An exposed proline, beside a tyrosine near the end of a helix, is the landmark of this site on RidA, a bacterial enamine deaminase. The binder is an 81-residue minibinder. All structures and outcomes here come from comparing computed models, and none is measured.

Target sequence: MTKRAVDTGLPAIAGRPIQWATIADGILYTAQLPLRADGSFETGDIGLQTALTLSNLRRTVEAAGGTLADVTQVLVYLPDARDFAGMNAVYGPYFSEPYPNRAVFITGLVVPGARIEIVAYAHIGRAVRPAGRATPKAGAAAKRHRNAAKDKTPGRRRR

Starting binder: SARKKFYKKIDKFIEKSDEIKSLEEAKEFIEKLKKLVKKLGGEMEVRKYKKNMYLVKIYPPDKGKKYSNSPIVFLLQIKKE

Here is the predicted structure of the unmutated complex.
Amino acid sequence: MTKRAVDTGLPAIAGRPIQWATIADGILYTAQLPLRADGSFETGDIGLQTALTLSNLRRTVEAAGGTLADVTQVLVYLPDARDFAGMNAVYGPYFSEPYPNRAVFITGLVVPGARIEIVAYAHIGRAVRPAGRATPKAGAAAKRHRNAAKDKTPGRRRR
Amino acid sequence: SARKKFYKKIDKFIEKSDEIKSLEEAKEFIEKLKKLVKKLGGEMEVRKYKKNMYLVKIYPPDKGKKYSNSPIVFLLQIKKE
């Protein structure tokens, strides 16, 4: 098991046993809210809330070593169906083809004033060599990464 | 990395948008941001979202083009008294 927390830089929710993001086997798992850097929530217009929520997603994916282009799926939760159009107008600019799979649901949210929450998944497998970050001392897997054949490539190809 | 530095500089500049109270201030902010983005090799688009709110999209430099680029997007709000 290789699950680890991602240091997103987002303020922690005190007293809650949650991470803003985790990663396992190159897949990022995250939920995002319209959370400001000071720990308060944006409670205004759905456009402002969507922009902040998706900007927090960008920051989270980049903290994990990816980009928004690595996002494979976004599940959007709105308490009020009337906010769909405003959310959608802000959502599109964050992505380009191929777009993430997406579903939008109407449901209550537990954070007061929040008009959006998302759950998103990203595949960070392209930047796969986290061995230098939190390598366990008993990590025998490091022996399998000795790619000695790669040292015989004189082409100066940086990995 | 250069990408992280681009994002960090732009994100820091954008934090100043919370104090914009007039169309004139918004125009000044946008022009300064466009210059910074261009200086850093990026591109910027601005579109009206609704009255007193503009959607700004900033593309990092094209070098090393991949579909994996992540634009910075935010809403600039004019907070009139």
């Amino acid at each position: 098991m290789t699950k680890r927390a991602v240091d997103t830089g987002l303020p922690a929710i005190a007293g809650r046993p949650i991470q803003w993001a985790t990663i396992a086997d190159g897949i990022l798992y995250t939920a995002q809210l319209p959370l400001r850097a000071d720990g308060s929530f944006e409670t205004g217009d759905i456009g402002l809330q969507t922009a902040l929520t998706l900007s927090n997603l960008r920051r989270t994916v980049e903290a994990a070593g990816g980009t928004l282009a690595d996002v494979t799926q976004v599940l959007v939760y709105l308490p009020d169906a009337r906010d769909f159009a405003g959310m959608n107008a802000v959502y599109g600019p964050y992505f380009s083809e191929p777009y993430p799979n997406r579903a939008v649901f109407i449901t209550g949210l537990v954070v007061p004033g929040a008009r959006i929450e998302i759950v998103a998944y990203a595949h960070i497998g392209r930047a796969v060599r986290p061995a230098g970050r939190a390598t366990p001392k008993a990590g025998a897997a490091a022996k399998r990464h000795r790619n000695a054949a790669k040292d015989k490539t004189p082409g100066r190809r940086r990995r | 990395s250069a990408r992280k530095k681009f994002y960090k500089k732009i994100d820091k500049f954008i934090e100043k948008s919370d104090e914009i109270k007039s169309l004139e201030e918004a125009k000044e902010f946008i022009e300064k941001l466009k210059k910074l983005v261009k200086k850093l090799g990026g591109e910027m688009e601005v579109r009206k979202y609704k009255k007193n709110m503009y959607l700004v999209k900033i593309y990092p430099p094209d070098k090393g083009k991949k579909y994996s680029n992540s634009p910075i997007v935010f809403l600039l709000q004019i907070k009139k008294e």

The binder's strands cover the target's Pro93 and Tyr94 and a nonpolar patch around its Gly47, Leu48 and Val90. The binder's first helix meets the target's Arg58, Arg59 and Glu62. Each candidate is built from and compared with the baseline, the best design so far, and its swaps are kept only where stated.

The first candidate makes three swaps: Phe6 to Ala, Tyr49 to Phe and Lys80 to Glu. Only Tyr49 has steady contacts, with target Gly47, Ala89 and Val90. With these included, the binder is predicted to track the baseline closely. Phe49 still covers the latter two, so the hydroxyl seems dispensable.

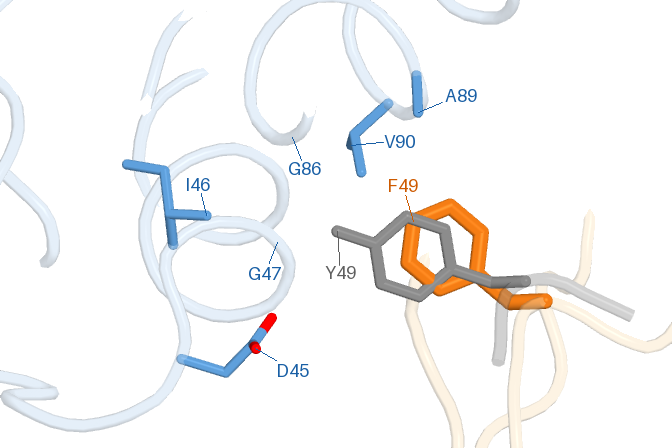
Tyr49 to Phe, with the old side chain gray, the new one orange and target residues, including Gly47, Ala89 and Val90, blue. These views use one predicted model apiece and draw its polar contacts as dashes; some don't hold up in repeat predictions, and the text doesn't count them.

Leu55 to Met, Lys57 to His and Pro71 to Leu change residues lying against target Val90, Pro93 and Tyr94. Our model suggests that they hinder recognition. The binder shifts, Met55 makes only glancing contact, and His57 lacks lysine's hydrogen bond to the target's Pro93 backbone, perhaps for want of reach.

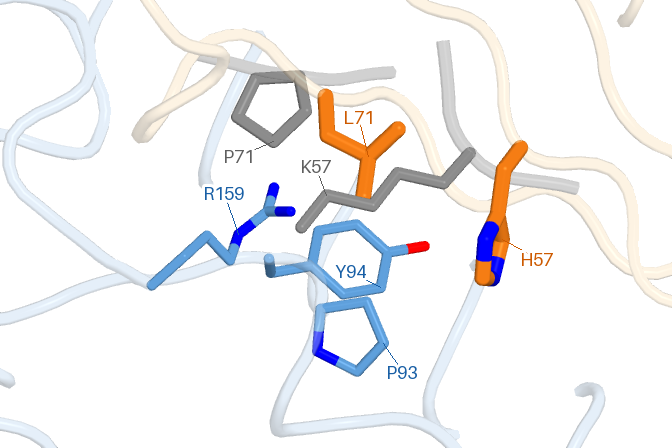
Pro71 to Leu and Lys57 to His, by target Pro93 and Tyr94.

Lys50 to Asn, Met53 to Trp and Leu75 to Gln alter the group around target Asp45, Gly47 and Leu48. With these in place, predicted binding falls. The pose moves, and the salt bridge to target Asp45 gives way to hydrogen bonds. Trp53 and Gln75 find new contacts, but a polar amide may suit this greasy patch poorly.

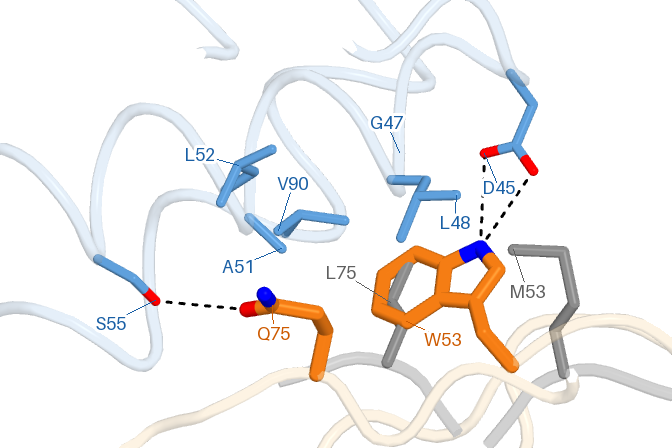
Leu75 to Gln and Met53 to Trp, by target Asp45, Leu48 and Ser55.

Asn69 to Thr comes with Val73 to Phe. Asn69 grazes target Ala69, while Val73 makes backbone hydrogen bonds to target Ser55 and Tyr94. For this binder, the pair is expected to hinder binding. The bond to Tyr94 on the target disappears, possibly because the larger ring displaces the strand.

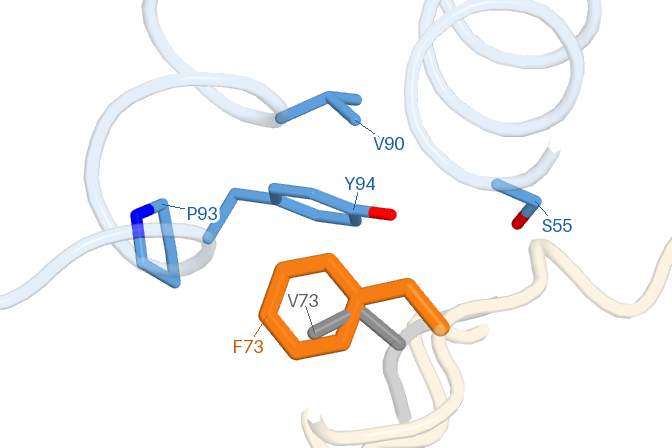
Val73 to Phe, by target Ser55, Pro93 and Tyr94.

Asp11 to Lys and Leu75 to Gln replace a salt-bridge partner of target Arg58 and Arg59 and the cover over target Gly47 and Leu48. As long as both are included, the binder is predicted to underperform the baseline badly. No reliable pose emerges. Lysine facing two arginines probably adds repulsion to any cost of the glutamine.

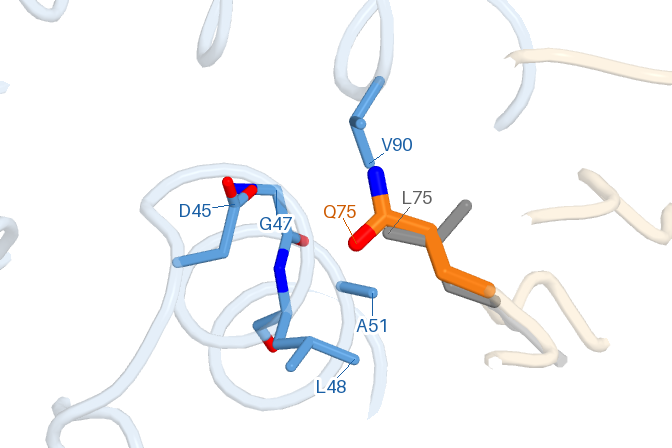
Leu75 to Gln, overlaid on the earlier pose, by target Gly47 and Leu48.

Next come Tyr49 to Thr, Tyr67 to Ile and Pro71 to Ile. Tyr49 lies on the nonpolar patch, Tyr67 brushes target Ser96 and Glu97, and Pro71 rests on target Tyr94. Our model suggests that recognition suffers greatly. The binder cannot be placed with confidence, perhaps through losing both a covering ring and a loop-stiffening proline.

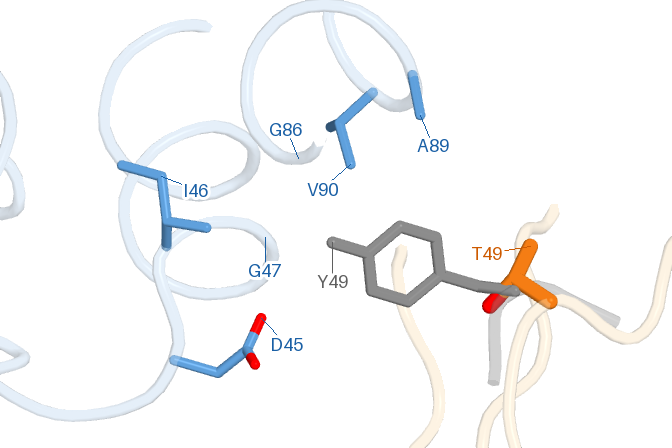
Tyr49 to Thr, overlaid on the earlier pose, by target Gly47, Ala89 and Val90.

Lys35 to Glu changes a helix residue with no steady contact, and Tyr49 to His changes the ring over target Ala89 and Val90. With both in place, predicted binding stays about level. His49 only skims those residues, suggesting that close packing here is optional.

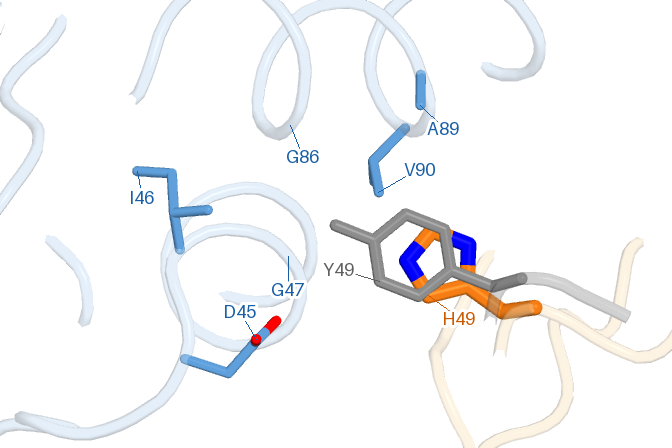
Tyr49 to His, by target Ala89 and Val90.

Met53 to Pro and Gln77 to Glu replace a residue resting on target Asp45 and Leu48 and one just reaching that leucine. For this binder, the swaps hinder modelled binding. Glu77 settles against target Leu48, but Pro53 makes no steady contact and Leu55 loses its packing. Proline, lacking a backbone NH, may distort their strand.

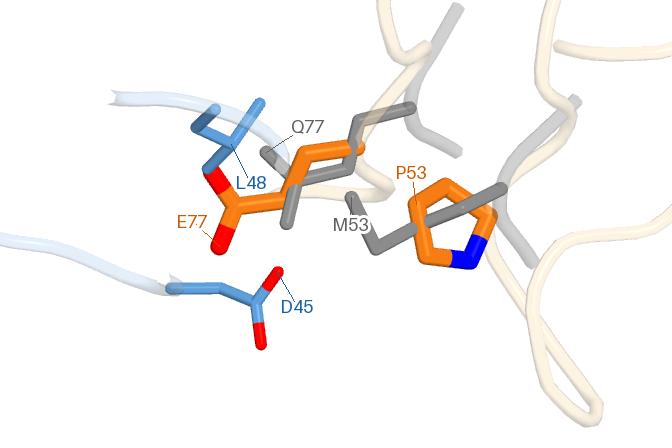
Met53 to Pro and Gln77 to Glu, by target Asp45 and Leu48.

Glu15 to Asp and Asn69 to Leu involve a helix residue with no steady partner and a loop residue grazing target Ala69. With both included, the binder is expected to outbind the baseline. Asp15 has no steady partner either, and Leu69 only brushes target Thr67, so the contacts leave the gain unexplained. This candidate becomes the baseline.

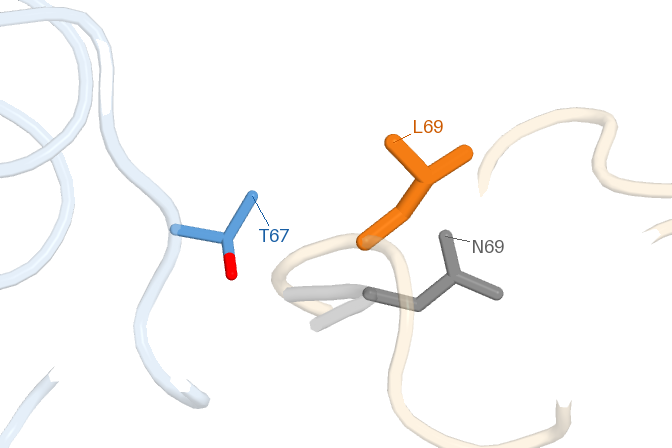
Asn69 to Leu, by target Thr67.

Ser70 to Asp accompanies Leu75 to Val. In this baseline Ser70 hydrogen-bonds to target Glu62 and the target's Leu68 backbone, while Leu75 covers target Gly47 and Leu48. Our model suggests that the pair hinders recognition. Val75 keeps its partners, but target Glu62 loses both that hydrogen bond and a salt bridge from binder Arg3, plausibly because Asp70 brings like charge close.

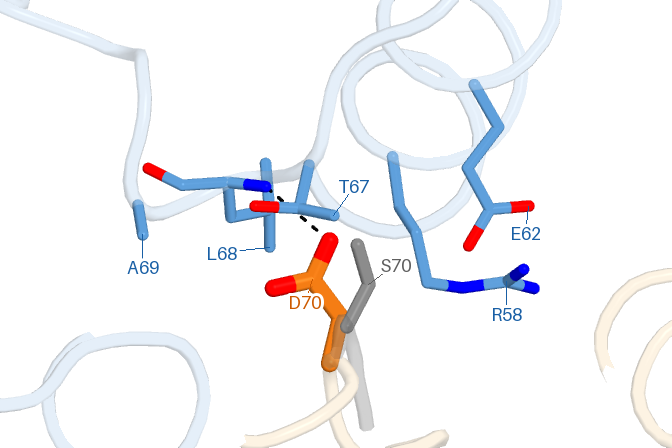
Ser70 to Asp, by target Glu62, Thr67 and Leu68.

Lys57 to Tyr and Tyr67 to Arg replace the lysine bonded to the target's Pro93 backbone and a loop residue now without steady contact. With these in place, computed binding falls. The binder shifts, and Tyr57 touches the proline without bonding to it. His57 did the same, which hints that the bond matters.

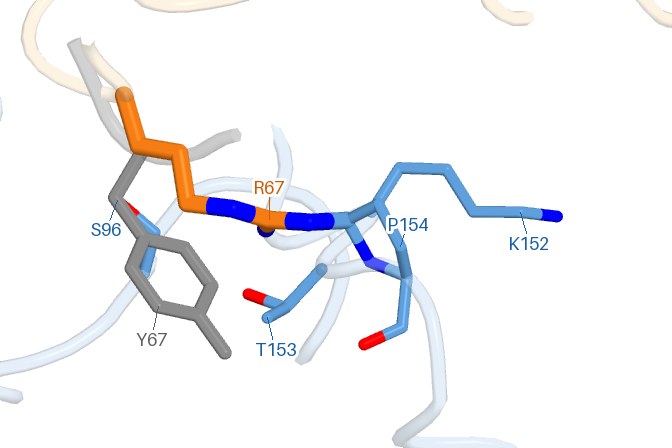
Tyr67 to Arg, with the old binder overlaid on the new pose, by target Ser96 and Lys152.

Met53 to Asn and Leu75 to Pro swap two side chains lying against target Leu48. For this binder, they are predicted to hinder binding severely. No dependable pose is found; lost nonpolar cover and a proline within a strand are both plausible causes.

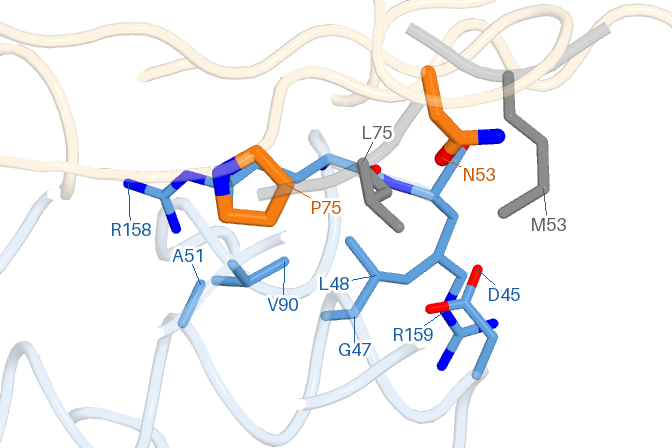
Leu75 to Pro and Met53 to Asn, by target Asp45, Gly47 and Leu48.

Arg3 to Gln and Leu75 to Phe change the salt-bridge partner of target Glu62 and the leucine over target Gly47 and Leu48. As long as both are included, the binder is expected to trail the baseline by far. Its placement is uncertain. Glutamine lacks the charge, and the ring may crowd the target helix.

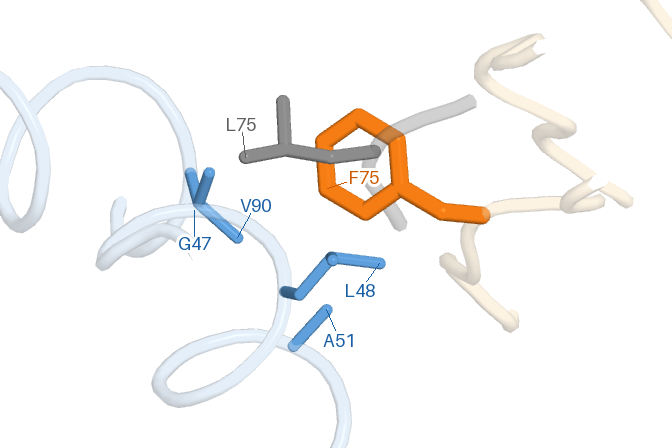
Leu75 to Phe, by target Gly47, Leu48 and Ala51.

Another candidate combines Asp11 to Ala, Lys66 to Tyr and Ser70 to Ile. Asp11 pairs with target Arg58 and Arg59, Ser70 bonds to target Glu62 and Leu68, and Lys66 has no steady partner. Our model suggests a large loss of recognition. It gives no trustworthy pose, perhaps because neither Ala11 nor Ile70 has a side chain capable of those polar links.

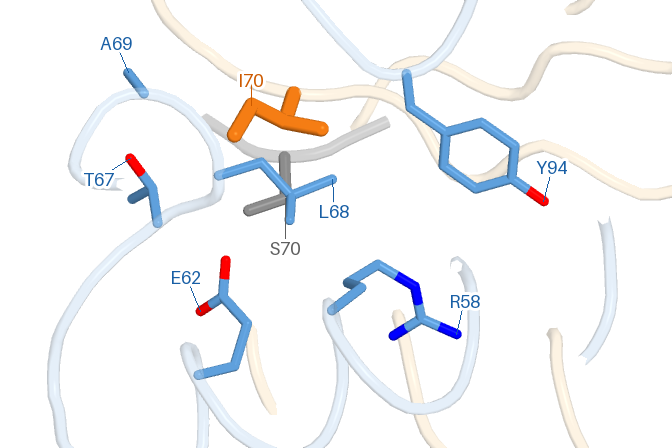
Ser70 to Ile, overlaid on the earlier pose, by target Arg58, Glu62 and Leu68.

Arg3 to Thr and Lys50 to Tyr replace residues bridging to target Glu62 and Asp45, respectively. With both in place, predicted binding drops. In the shifted pose, Thr3 has no steady contact and Tyr50 only grazes target Asp45. A new bridge from Asp15 to target Arg59 apparently fails to compensate.

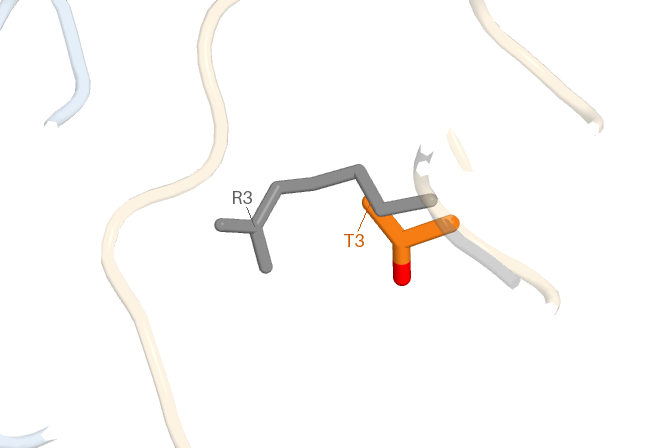
Arg3 to Thr, with the old binder overlaid on the new pose and no target residue near enough to draw.

Tyr7 to Ile and Leu69 to Asp change a residue hydrogen-bonded to target Glu62 and one brushing target Thr67. For this binder, the pair helps predicted binding. Ile7 still leans on that glutamate, and Asp69 lightly touches target Ser96 and nearby residues. The binder resettles: Ser70 gives up its earlier bonds, Asp15 bridges to target Arg59, Arg47 bonds to the target's Ala89 backbone, and Leu75 reaches target Ala51. This rearrangement may explain the gain. Both swaps join the baseline.

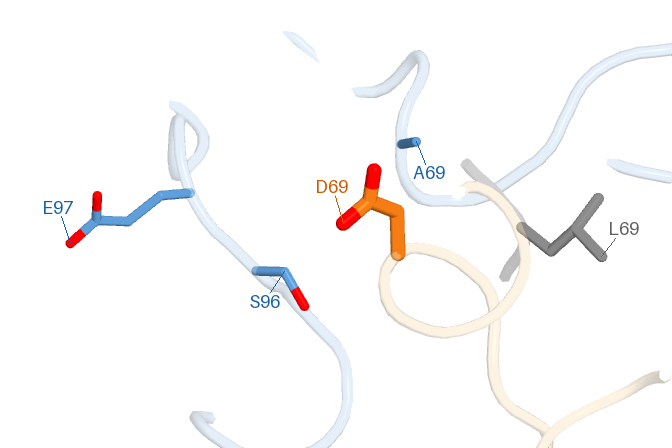
Leu69 to Asp, with the old binder overlaid on the new pose, by target Ala69, Ser96 and Glu97.

Ile7 to Val, Ser17 to Lys and Lys27 to Leu follow. Only Ile7 has a steady contact, with target Glu62. With these included, the binder is predicted to outbind the baseline. The pose moves, Val7 just skims target Arg58 and Glu62, and the other two still lack steady partners, so the contacts offer no clear reason. All three are carried forward.

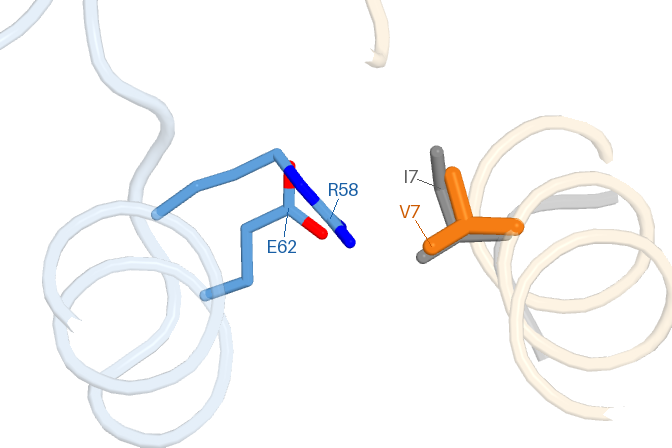
Ile7 to Val, by target Arg58 and Glu62.

Asp69 to Glu, Pro71 to Ser and Leu75 to Tyr come together. Asp69 now makes a backbone hydrogen bond to target Ser96, Pro71 sits lightly by target Pro93, and Leu75 covers target Gly47, Leu48 and Ala51. Our model suggests that the swaps strongly hinder recognition. Glu69 keeps its bond, but the binder shifts, Tyr75 trades target Gly47 and Leu48 for Val90 and Tyr94, and Val73 loses its bond to target Tyr94. The ring may be too large, and Lys79 also ends up near the like-charged target Arg36.

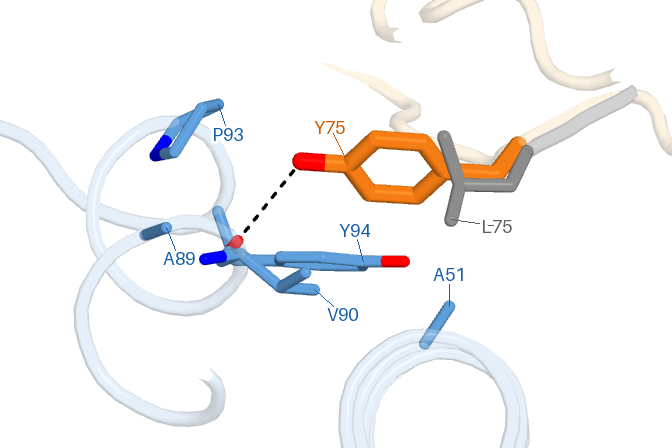
Leu75 to Tyr, with the old binder overlaid on the new pose, by target Ala51, Val90 and Tyr94.

Met53 to His and Leu55 to Met replace a residue on target Asp45 and Leu48 and one on target Pro93. With both in place, modelled binding falls. The pose shifts and Met55 adds target Val90, but His53 leaves target Asp45 and Tyr49 leaves target Gly47. Histidine may fit this edge less well than flexible methionine.

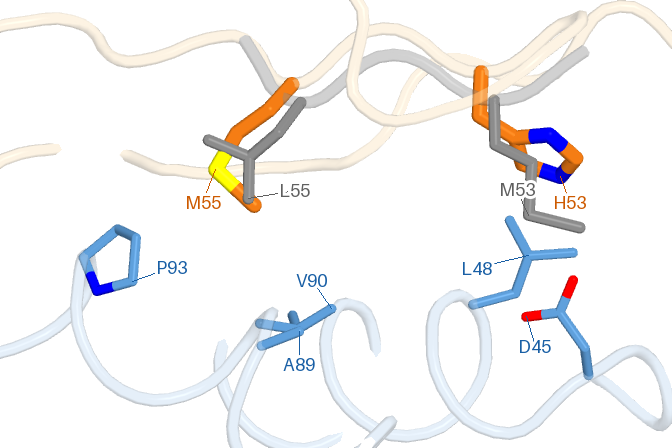
Met53 to His and Leu55 to Met, by target Asp45, Leu48, Val90 and Pro93.

The best design carries Tyr7 to Val, Glu15 to Asp, Ser17 to Lys, Lys27 to Leu and Asn69 to Asp. Its interface is confidently modelled, and it is predicted to bind far better than the start.

Final binder: SARKKFVKKIDKFIDKKDEIKSLEEALEFIEKLKKLVKKLGGEMEVRKYKKNMYLVKIYPPDKGKKYSDSPIVFLLQIKKE

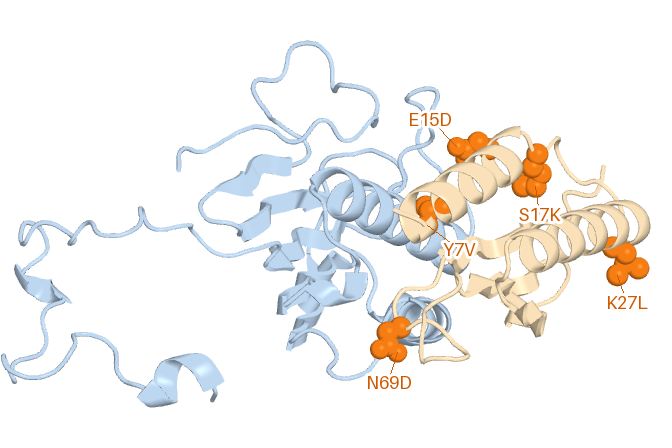
The final complex, with the target pale blue, the binder pale orange and side chains that differ from the start as orange spheres.

Swaps always come in groups here, so preferences at single positions are inferences. On the strands, the predictions favor nonpolar side chains without rings: Leu75 over target Gly47, Leu48 and Ala51, Met53 against target Leu48, and Leu55 and Val73 on target Pro93. Hydrogen bonds from Lys57 and the Val73 backbone appear to secure this core, and position 49 accepts Tyr, Phe or His.

Around the core, they favor complementary charges: Asp11 and Asp15 facing the target's Arg58 and Arg59 pair, Arg3 facing target Glu62, and Lys50 facing target Asp45. The gains come with swaps at or beyond the rim, ending with a small nonpolar residue at 7 and Asp at 69. The predictions disfavor candidates that put proline in the strands, place aromatic or polar residues at 75, replace Met53, Ser70 or Pro71, or remove or reverse the paired charges.